# Reshaping a nanobody against an MmcQ-like protein

The nanobody covers a patch of helices and loops on an MmcQ-like protein from Alphaproteobacteria, where hydrophobic side chains lie among acidic and basic ones. All structures and outcomes here are computed rather than measured, and real binding may differ.

Target sequence: MPEAKEDYPFGPDVQVFKIKDKLFAILTKRQGTHRINLKCHPEEALILREIFKDVIPGYHMNKMHWNTVILNNSIPDEEIKRMIDRSYCLVVKKLKKKIREVLEIKHGHKKVFNSFSSPWV

Starting nanobody: QVQLVESGGGSVQAGGSLRLSCAASGSVSSIIAYGWFRQAPGKEREGVAALIPRLGSAYYANSVKGRFTVSLDNAKNTVYLQMNSLKPEDTALYYCAAAAGKAGDIYGPESYAYWGQGTQVTVSA

This is the structural model for those sequences.
């Protein structure tokens, strides 16, 4: 992810990922199970929860816009990657236009906006 | 209730292509996912591809990525499996399946309530 930054504000078991200081992912380890909180389009969020047992409303996040994904190998890796890409793109989409343009110039349109064509971004 | 009818199986030489079809009928609006499975003699049934209509997303087993493509024609309620660059290892009975409830494993047969009778695919060296 272009200019994605990680941080450990609550110890090694909570890993926070940001783009331009805006949160797009939280990776946690709780009782031996990894979970990732991701921003999601509200309609897609409801659909994902309906389909996958391991996708639940965002823990400690706005439940309309965030999902918690329990990483038990039940969800295909490519879906996890798409969810991460969409979360990143949703946050980038909310950045000021000039900031988005700088990101595109530095890293290329495809890398920054990989998921922008998705109806869920 | 949902009925699934597969067609398009057959014999082909290695490197060839086949397109399987699965026509769904009945309560098709209740279907949340379609899956393609295969079973070779003496082996367990394995997931090959899955498609979630409401998400427009497709998933593939590693052994078929880049060679197989799943798609849905909503107007015909028909799911397709385009199989390219076929190998003898792809020889199996291919099943179409549909899920109406949450999937614990999109590649797992236990997530799917409805099954077709299967269509044979044979790939010769």
């Amino acid at each position: 992810m272009p200019e994605a930054k990680e941080d450990y504000p609550f110890g090694p078991d909570v890993q926070v990922f940001k783009i331009k200081d805006k949160l797009f992912a939280i990776l946690t380890k709780r009782q031996g199970t990894h979970r990732i909180n991701l921003k999601c389009h509200p309609e897609e969020a409801l659909i994902l929860r309906e389909i996958f047992k391991d996708v639940i409303p965002g823990y400690h996040m706005n439940k309309m816009h965030w999902n918690t994904v329990i990483l038990n190998n039940s969800i295909p890796d490519e879906e996890i990657k798409r969810m991460i890409d969409r979360s990143y793109c949703l946050v980038v989409k909310k950045l000021k236009k000039k900031i988005r343009e700088v990101l595109e110039i530095k890293h290329g349109h495809k890398k920054v906006f990989n998921s922008f064509s998705s109806p869920w971004v | 209730q949902v009925q699934l009818v597969e067609s398009g199986g057959g014999s082909v030489q290695a490197g060839g292509s086949l397109r399987l079809s699965c026509a769904a009928s009945g309560s098709v609006s209740s279907i949340i996912a379609y899956g393609w499975f295969r079973q070779a003699p003496g082996k367990e049934r394995e997931g090959v591809a899955a498609l979630i209509p409401r998400l427009g997303s497709a998933y593939y087993a590693n052994s078929v990525k880049g060679r197989f493509t799943v798609s849905l024609d909503n107007a015909k309620n028909t799911v397709y499996l385009q199989m390219n660059s076929l190998k003898p290892e792809d020889t199996a009975l291919y099943y179409c399946a549909a899920a109406a409830g949450k999937a614990g494993d999109i590649y797992g047969p236990e997530s799917y309530a409805y099954w077709g009778q299967g269509t044979q695919v044979t790939v010769s060296a």

Numbering runs sequentially along each chain, without an antibody scheme. Initially, binder Ile32 in CDR1 and Ile52 and Leu55 in CDR2 gather around target Ile51, while the CDR3 backbone hydrogen-bonds to target Ile51, Lys53 and Ser74. Each round is compared with the parent sequence, the best design so far.

## A33V

What does a larger side chain do in CDR1? A33V is predicted to be neutral and is not kept. Binder Val33 only grazes target Ile51. Elsewhere, contacts with target Trp120 and Arg49 appear, while a backbone hydrogen bond to Lys53 disappears.

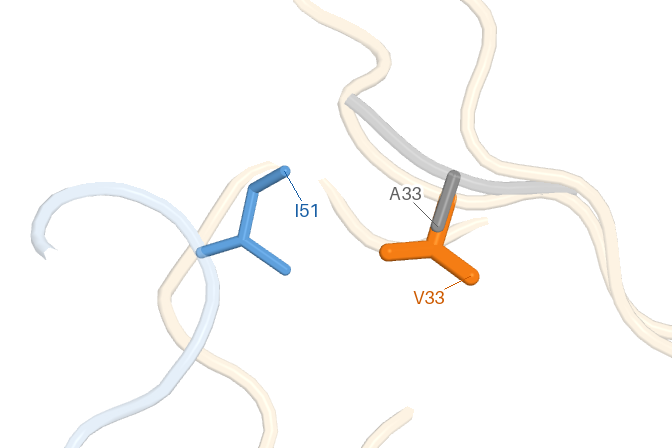
A33V beside target Ile51, with the old side chain gray, the new one orange and the target blue. Dashes in these pictures mark polar contacts in a single prediction; the discussion ignores those that don't recur across predictions.

## R54K, S57R and K102S

What if the positive charges in CDR2 and CDR3 are rearranged? The variant comes out level in the prediction, so the parent sequence stays. Binder Lys54 preserves the salt bridge to target Glu50. Binder Arg57 pairs with target Glu44 and Glu79 but approaches positive Arg82 and Arg86, while binder Ser102 gives up packing against target Glu50. Gains and costs may cancel.

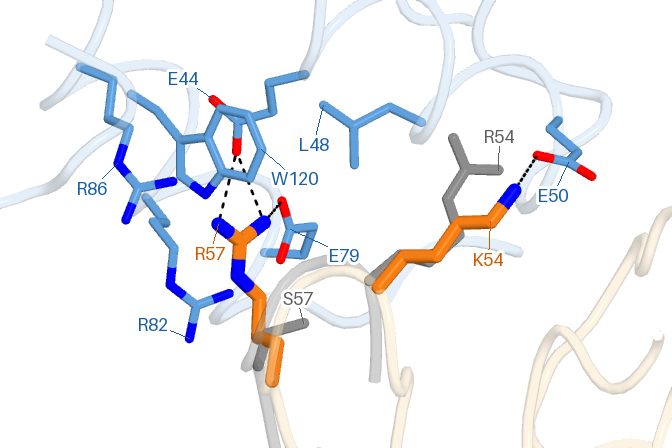
S57R and R54K, with target Glu44, Glu50, Glu79, Arg82 and Arg86.

## L55R

Can arginine stand in for leucine in CDR2? The L55R variant is expected to be a weaker binder and is dropped. Binder Leu55 nestles against target Ile47, Leu48 and Ile51, a hydrophobic cluster that probably accommodates charge poorly. The variant cannot be placed reliably, so its contacts are unknown.

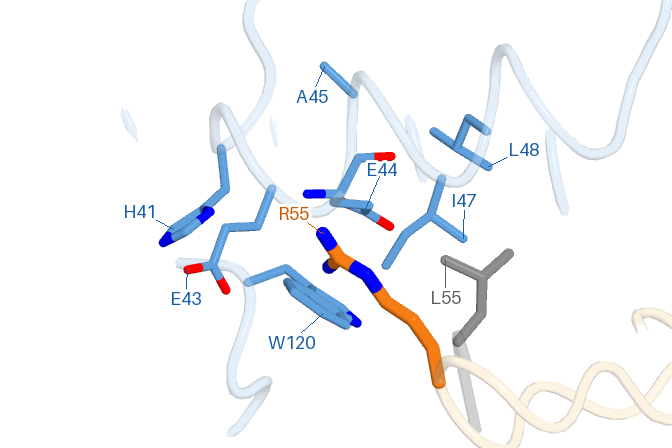
L55R laid onto the parent's pose, near target Glu44, Ile47, Leu48 and Trp120.

## Y59Q, D105S and Y107S

How do smaller polar residues fare in CDR2 and CDR3? Together they come out behind in the prediction and are discarded. Binder Tyr59 and Tyr107 rest on target Pro76, whereas binder Asp105 only brushes target Ser74. Losing the rings may be the cost, but the variant's position is uncertain.

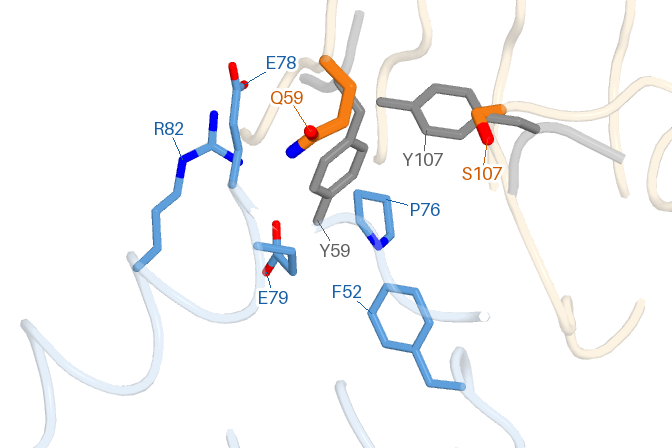
Y59Q and Y107S, with target Phe52, Pro76 and Glu79.

## Y59E

What about changing only Tyr59, to glutamate? This replacement is predicted to be deleterious and is not kept. The binder's tyrosine lies against target Pro76 and hydrogen-bonds to Glu79. No dependable pose emerges, but removing the ring and putting an acid near target Glu78 and Glu79 are plausible penalties.

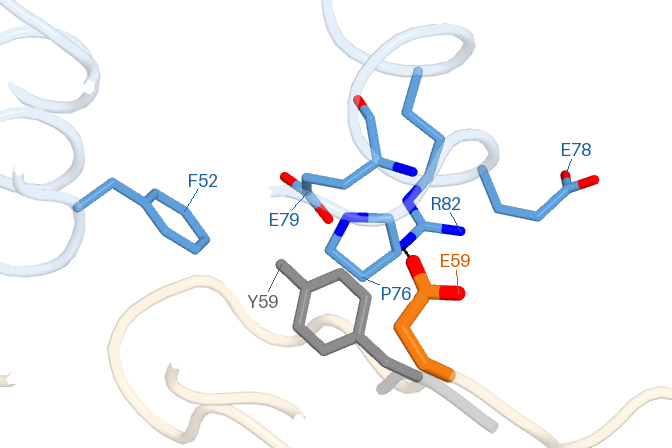
Y59E, with target Pro76, Glu78 and Glu79.

## G108A

Does an added methyl group in CDR3 matter? G108A is about equal by the score, leaving the parent sequence in place. Neither residue steadily touches the target, although binder Ala103 loses its backbone hydrogen bond to target Lys53.

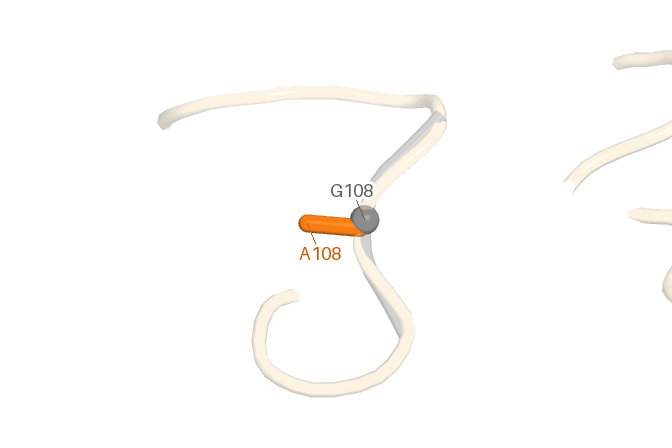
G108A, with no target residue close enough to draw.

## G101R, A103V and G104R

What happens when three small CDR3 residues grow? This variant is expected to be a stronger binder and becomes the parent sequence. Binder Val103 retains alanine's backbone hydrogen bonds and adds hydrophobic packing against target Ile51 and Phe52. Binder Arg104 lies along target Lys53 and Asp54, forming a salt bridge with the aspartate despite the lysine's like charge. Binder Arg101 makes no steady contact. The added packing and charge pairing may both help, but no replacement is isolated.

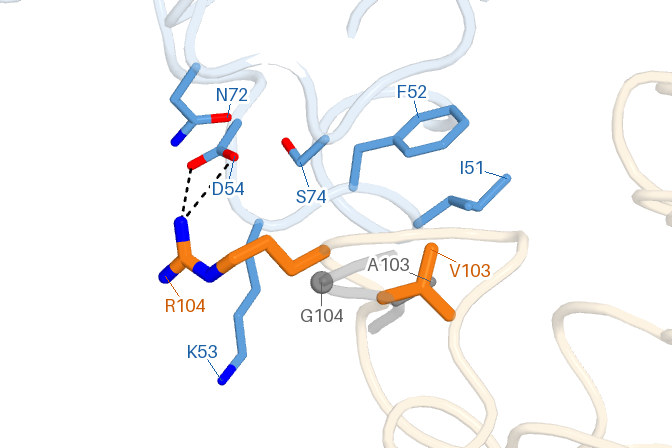
G104R and A103V, with target Ile51, Phe52, Lys53 and Asp54.

## I32L, R54S and R104Y

How does a replacement in each CDR play out? The variant falls far behind in the prediction and is rejected. In the parent sequence, binder Ile32 touches target Ile51, and binder Arg54 and Arg104 pair with target Glu50 and Asp54. Removing those charges is a likely cause, though the new complex is too uncertain to interpret.

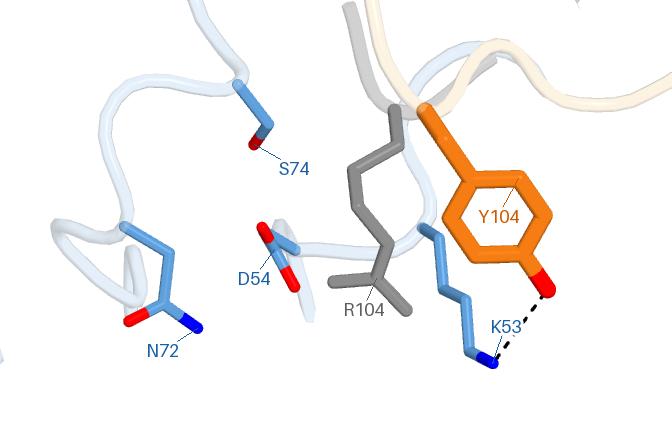
R104Y, with target Lys53, Asp54, Asn72 and Ser74.

## A33V on the current parent sequence

What does A33V do alongside the altered CDR3? Now it is superior by the score and is carried forward. Binder Val33 still only grazes target Ile51, but binder Leu55 gains target Trp120 and binder Ile106 gains target Phe52, while packing on target Asp54 lapses. Unlike before, the backbone bond to target Lys53 survives. The benefit seems indirect and dependent on the surrounding sequence.

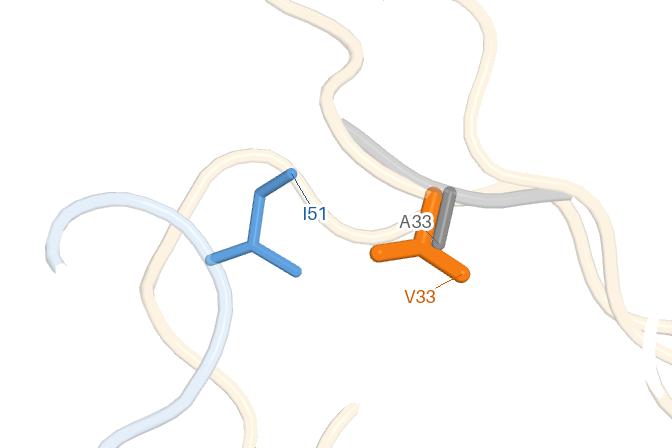
A33V beside target Ile51.

## K102R, V103I and R104G

Suppose two CDR3 residues grow while their neighbor returns to glycine: what follows? The combination is predicted to be neutral and is not adopted. Binder Arg102 and Ile103 reproduce their predecessors' contacts, while Gly104 loses the salt bridge to target Asp54. That bridge may be dispensable, as the contacts reveal no compensation.

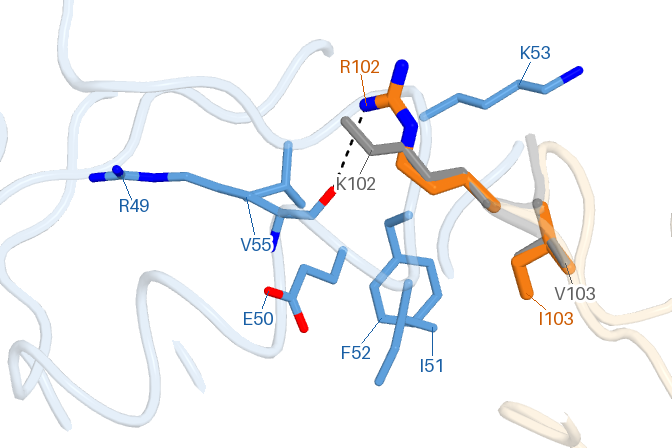
K102R and V103I, with target Arg49 through Lys53.

## S57Y

How does tyrosine compare with serine in CDR2? S57Y comes out ahead in the prediction and joins the parent sequence. Binder Ser57 scarcely reaches the target, whereas Tyr57 leans on target Arg82 and hydrogen-bonds to Glu44, Arg82 and Arg86. Binder Tyr59 and Tyr60 also gain contacts with target Glu78. An uncharged ring with a hydroxyl probably suits this mixed patch because it avoids the repulsion that arginine faces.

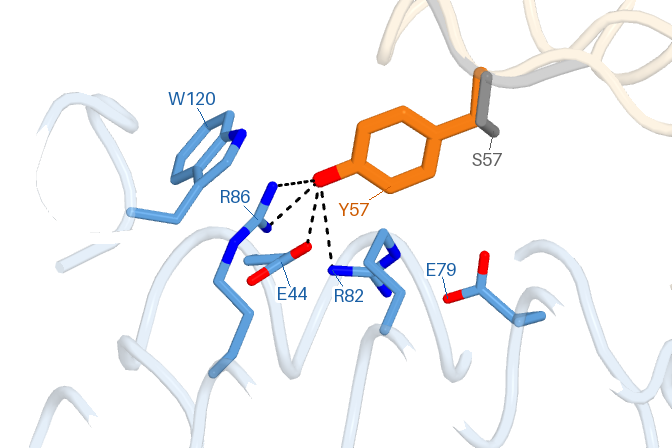
S57Y, with target Glu44, Arg82 and Arg86.

## I52V, R54K and L55M

What do conservative replacements across CDR2 achieve? The variant is inferior by the score and is set aside. Binder Val52 no longer reaches target Phe52, binder Met55 trades target Trp120 for Glu44, and binder Ile32 loses target Ile51. Binder Lys54 keeps its salt bridge, so poorer hydrophobic packing is the likelier explanation.

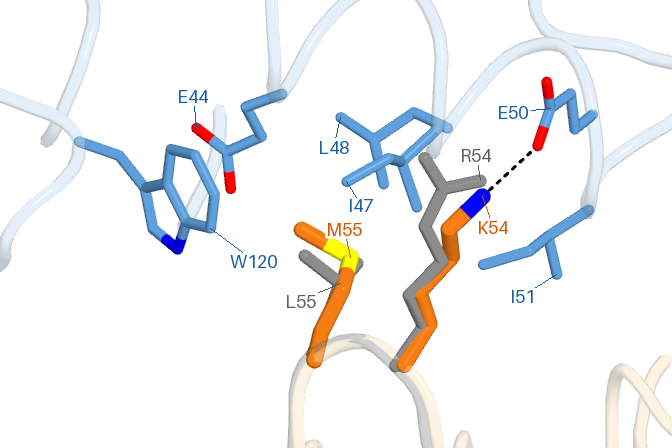
L55M and R54K, with target Glu44, Ile47, Leu48, Glu50 and Trp120.

## K102Q

Does the charge on CDR3 Lys102 matter? K102Q is predicted to be neutral, and lysine stays. Glutamine retains the hydrogen bond to the backbone of target Arg49 and the packing on Lys53, exchanging Glu50 and Ile51 for Phe52. The charge appears unnecessary.

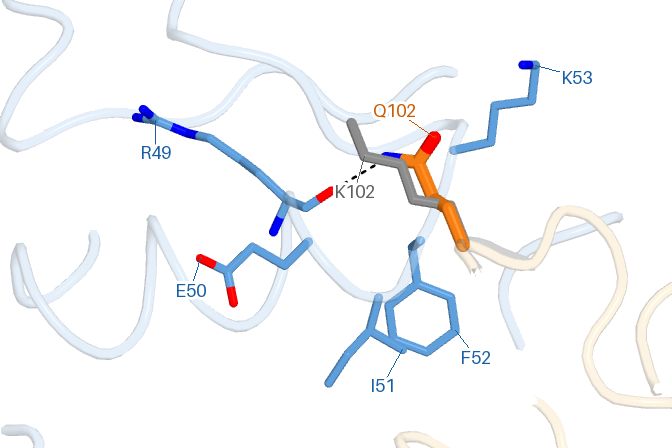
K102Q, with target Arg49 through Lys53.

## Y107L

And leucine in place of the CDR3 tyrosine? Y107L comes out level in the prediction and is not retained. The contact with target Pro76 vanishes with nothing in its place, suggesting that this ring contributes little.

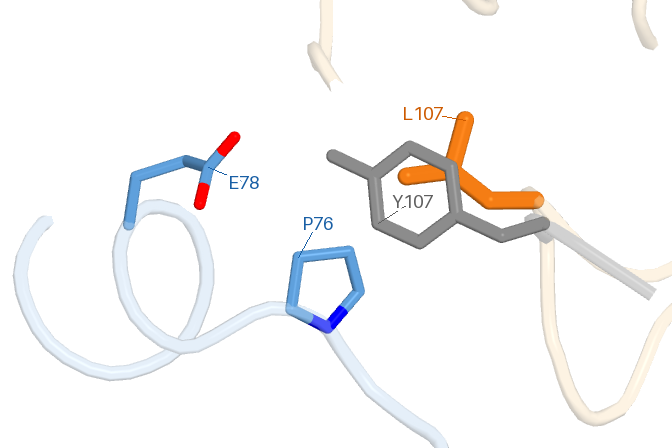
Y107L, with target Pro76 and Glu78.

## R54K, Y57G and Y107N

What results from shortening side chains in CDR2 and CDR3? The variant is expected to be a much weaker binder, so the parent sequence stands. Binder Lys54 still pairs with target Glu50, but binder Gly57 and Asn107 make no lasting contact. Since Y107L is tolerated, losing the Tyr57 hydrogen bonds and packing is the leading suspect, though Y57G is not tested alone.

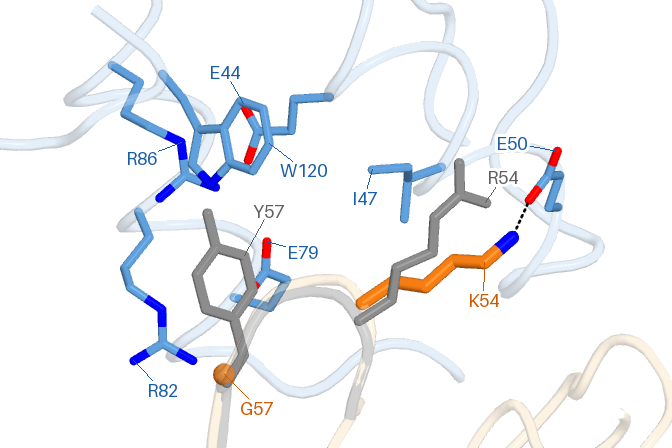
Y57G and R54K, with target Glu44, Glu50, Arg82 and Arg86.

## K102R

How does arginine alone fare at CDR3 position 102? It roughly ties by the score and is not taken up. It covers target Glu50, Ile51 and Lys53 as lysine does. The bond to target Arg49 and binder Val103's packing on target Ile51 disappear, at no evident cost.

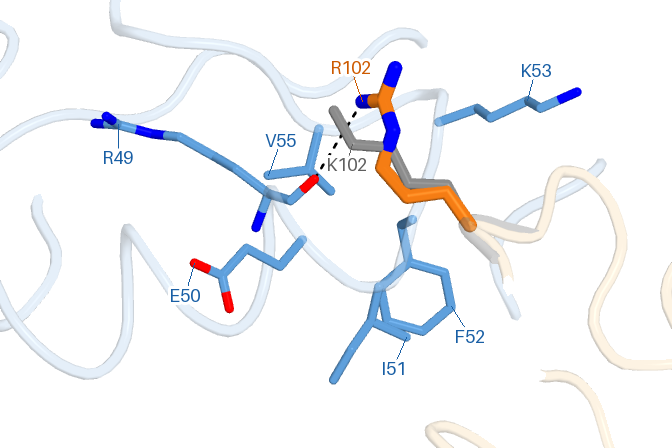
K102R, with target Arg49 through Lys53.

## The resulting design

The best design carries A33V, S57Y, G101R, A103V and G104R. It comes out far ahead of the start in the prediction, with moderate confidence in the modelled interface.

Final nanobody: QVQLVESGGGSVQAGGSLRLSCAASGSVSSIIVYGWFRQAPGKEREGVAALIPRLGYAYYANSVKGRFTVSLDNAKNTVYLQMNSLKPEDTALYYCAAAARKVRDIYGPESYAYWGQGTQVTVSA

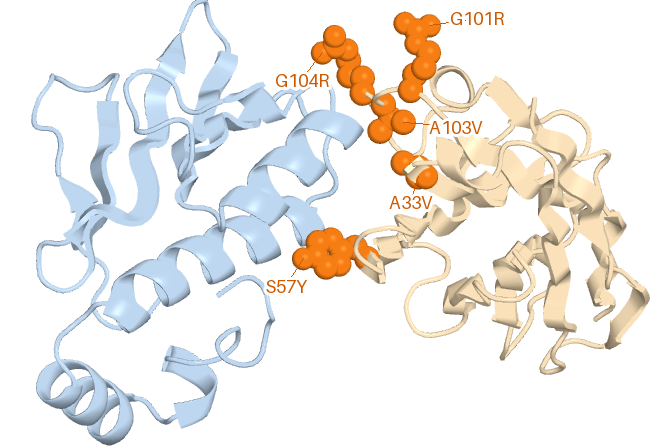
The final complex, with the target pale blue, the binder pale orange and side chains that differ from the start as orange spheres.

## What this target wants from a binder

The predictions favor hydrophobic cover for target Ile47, Leu48, Ile51 and Phe52, supplied by binder Ile32, Ile52, Leu55, Val103 and Ile106, with Val33 apparently helping indirectly. They also favor tyrosines at binder positions 57 and 59, where a ring can pack while its hydroxyl bonds to charged target residues.

The favored designs keep binder position 103 paired backbone to backbone with target Ile51 and Lys53, and a positive residue at binder position 54 facing target Glu50. Binder positions 102, 107 and 108 appear more forgiving, and Arg104 is not shown to be essential.

The predictions argue against arginine at binder position 55 and glutamate at 59. Judging from combined replacements, they also discourage loosening the hydrophobic packing, stripping the side chain from position 57, or removing the positive charges at 54 and 104 together.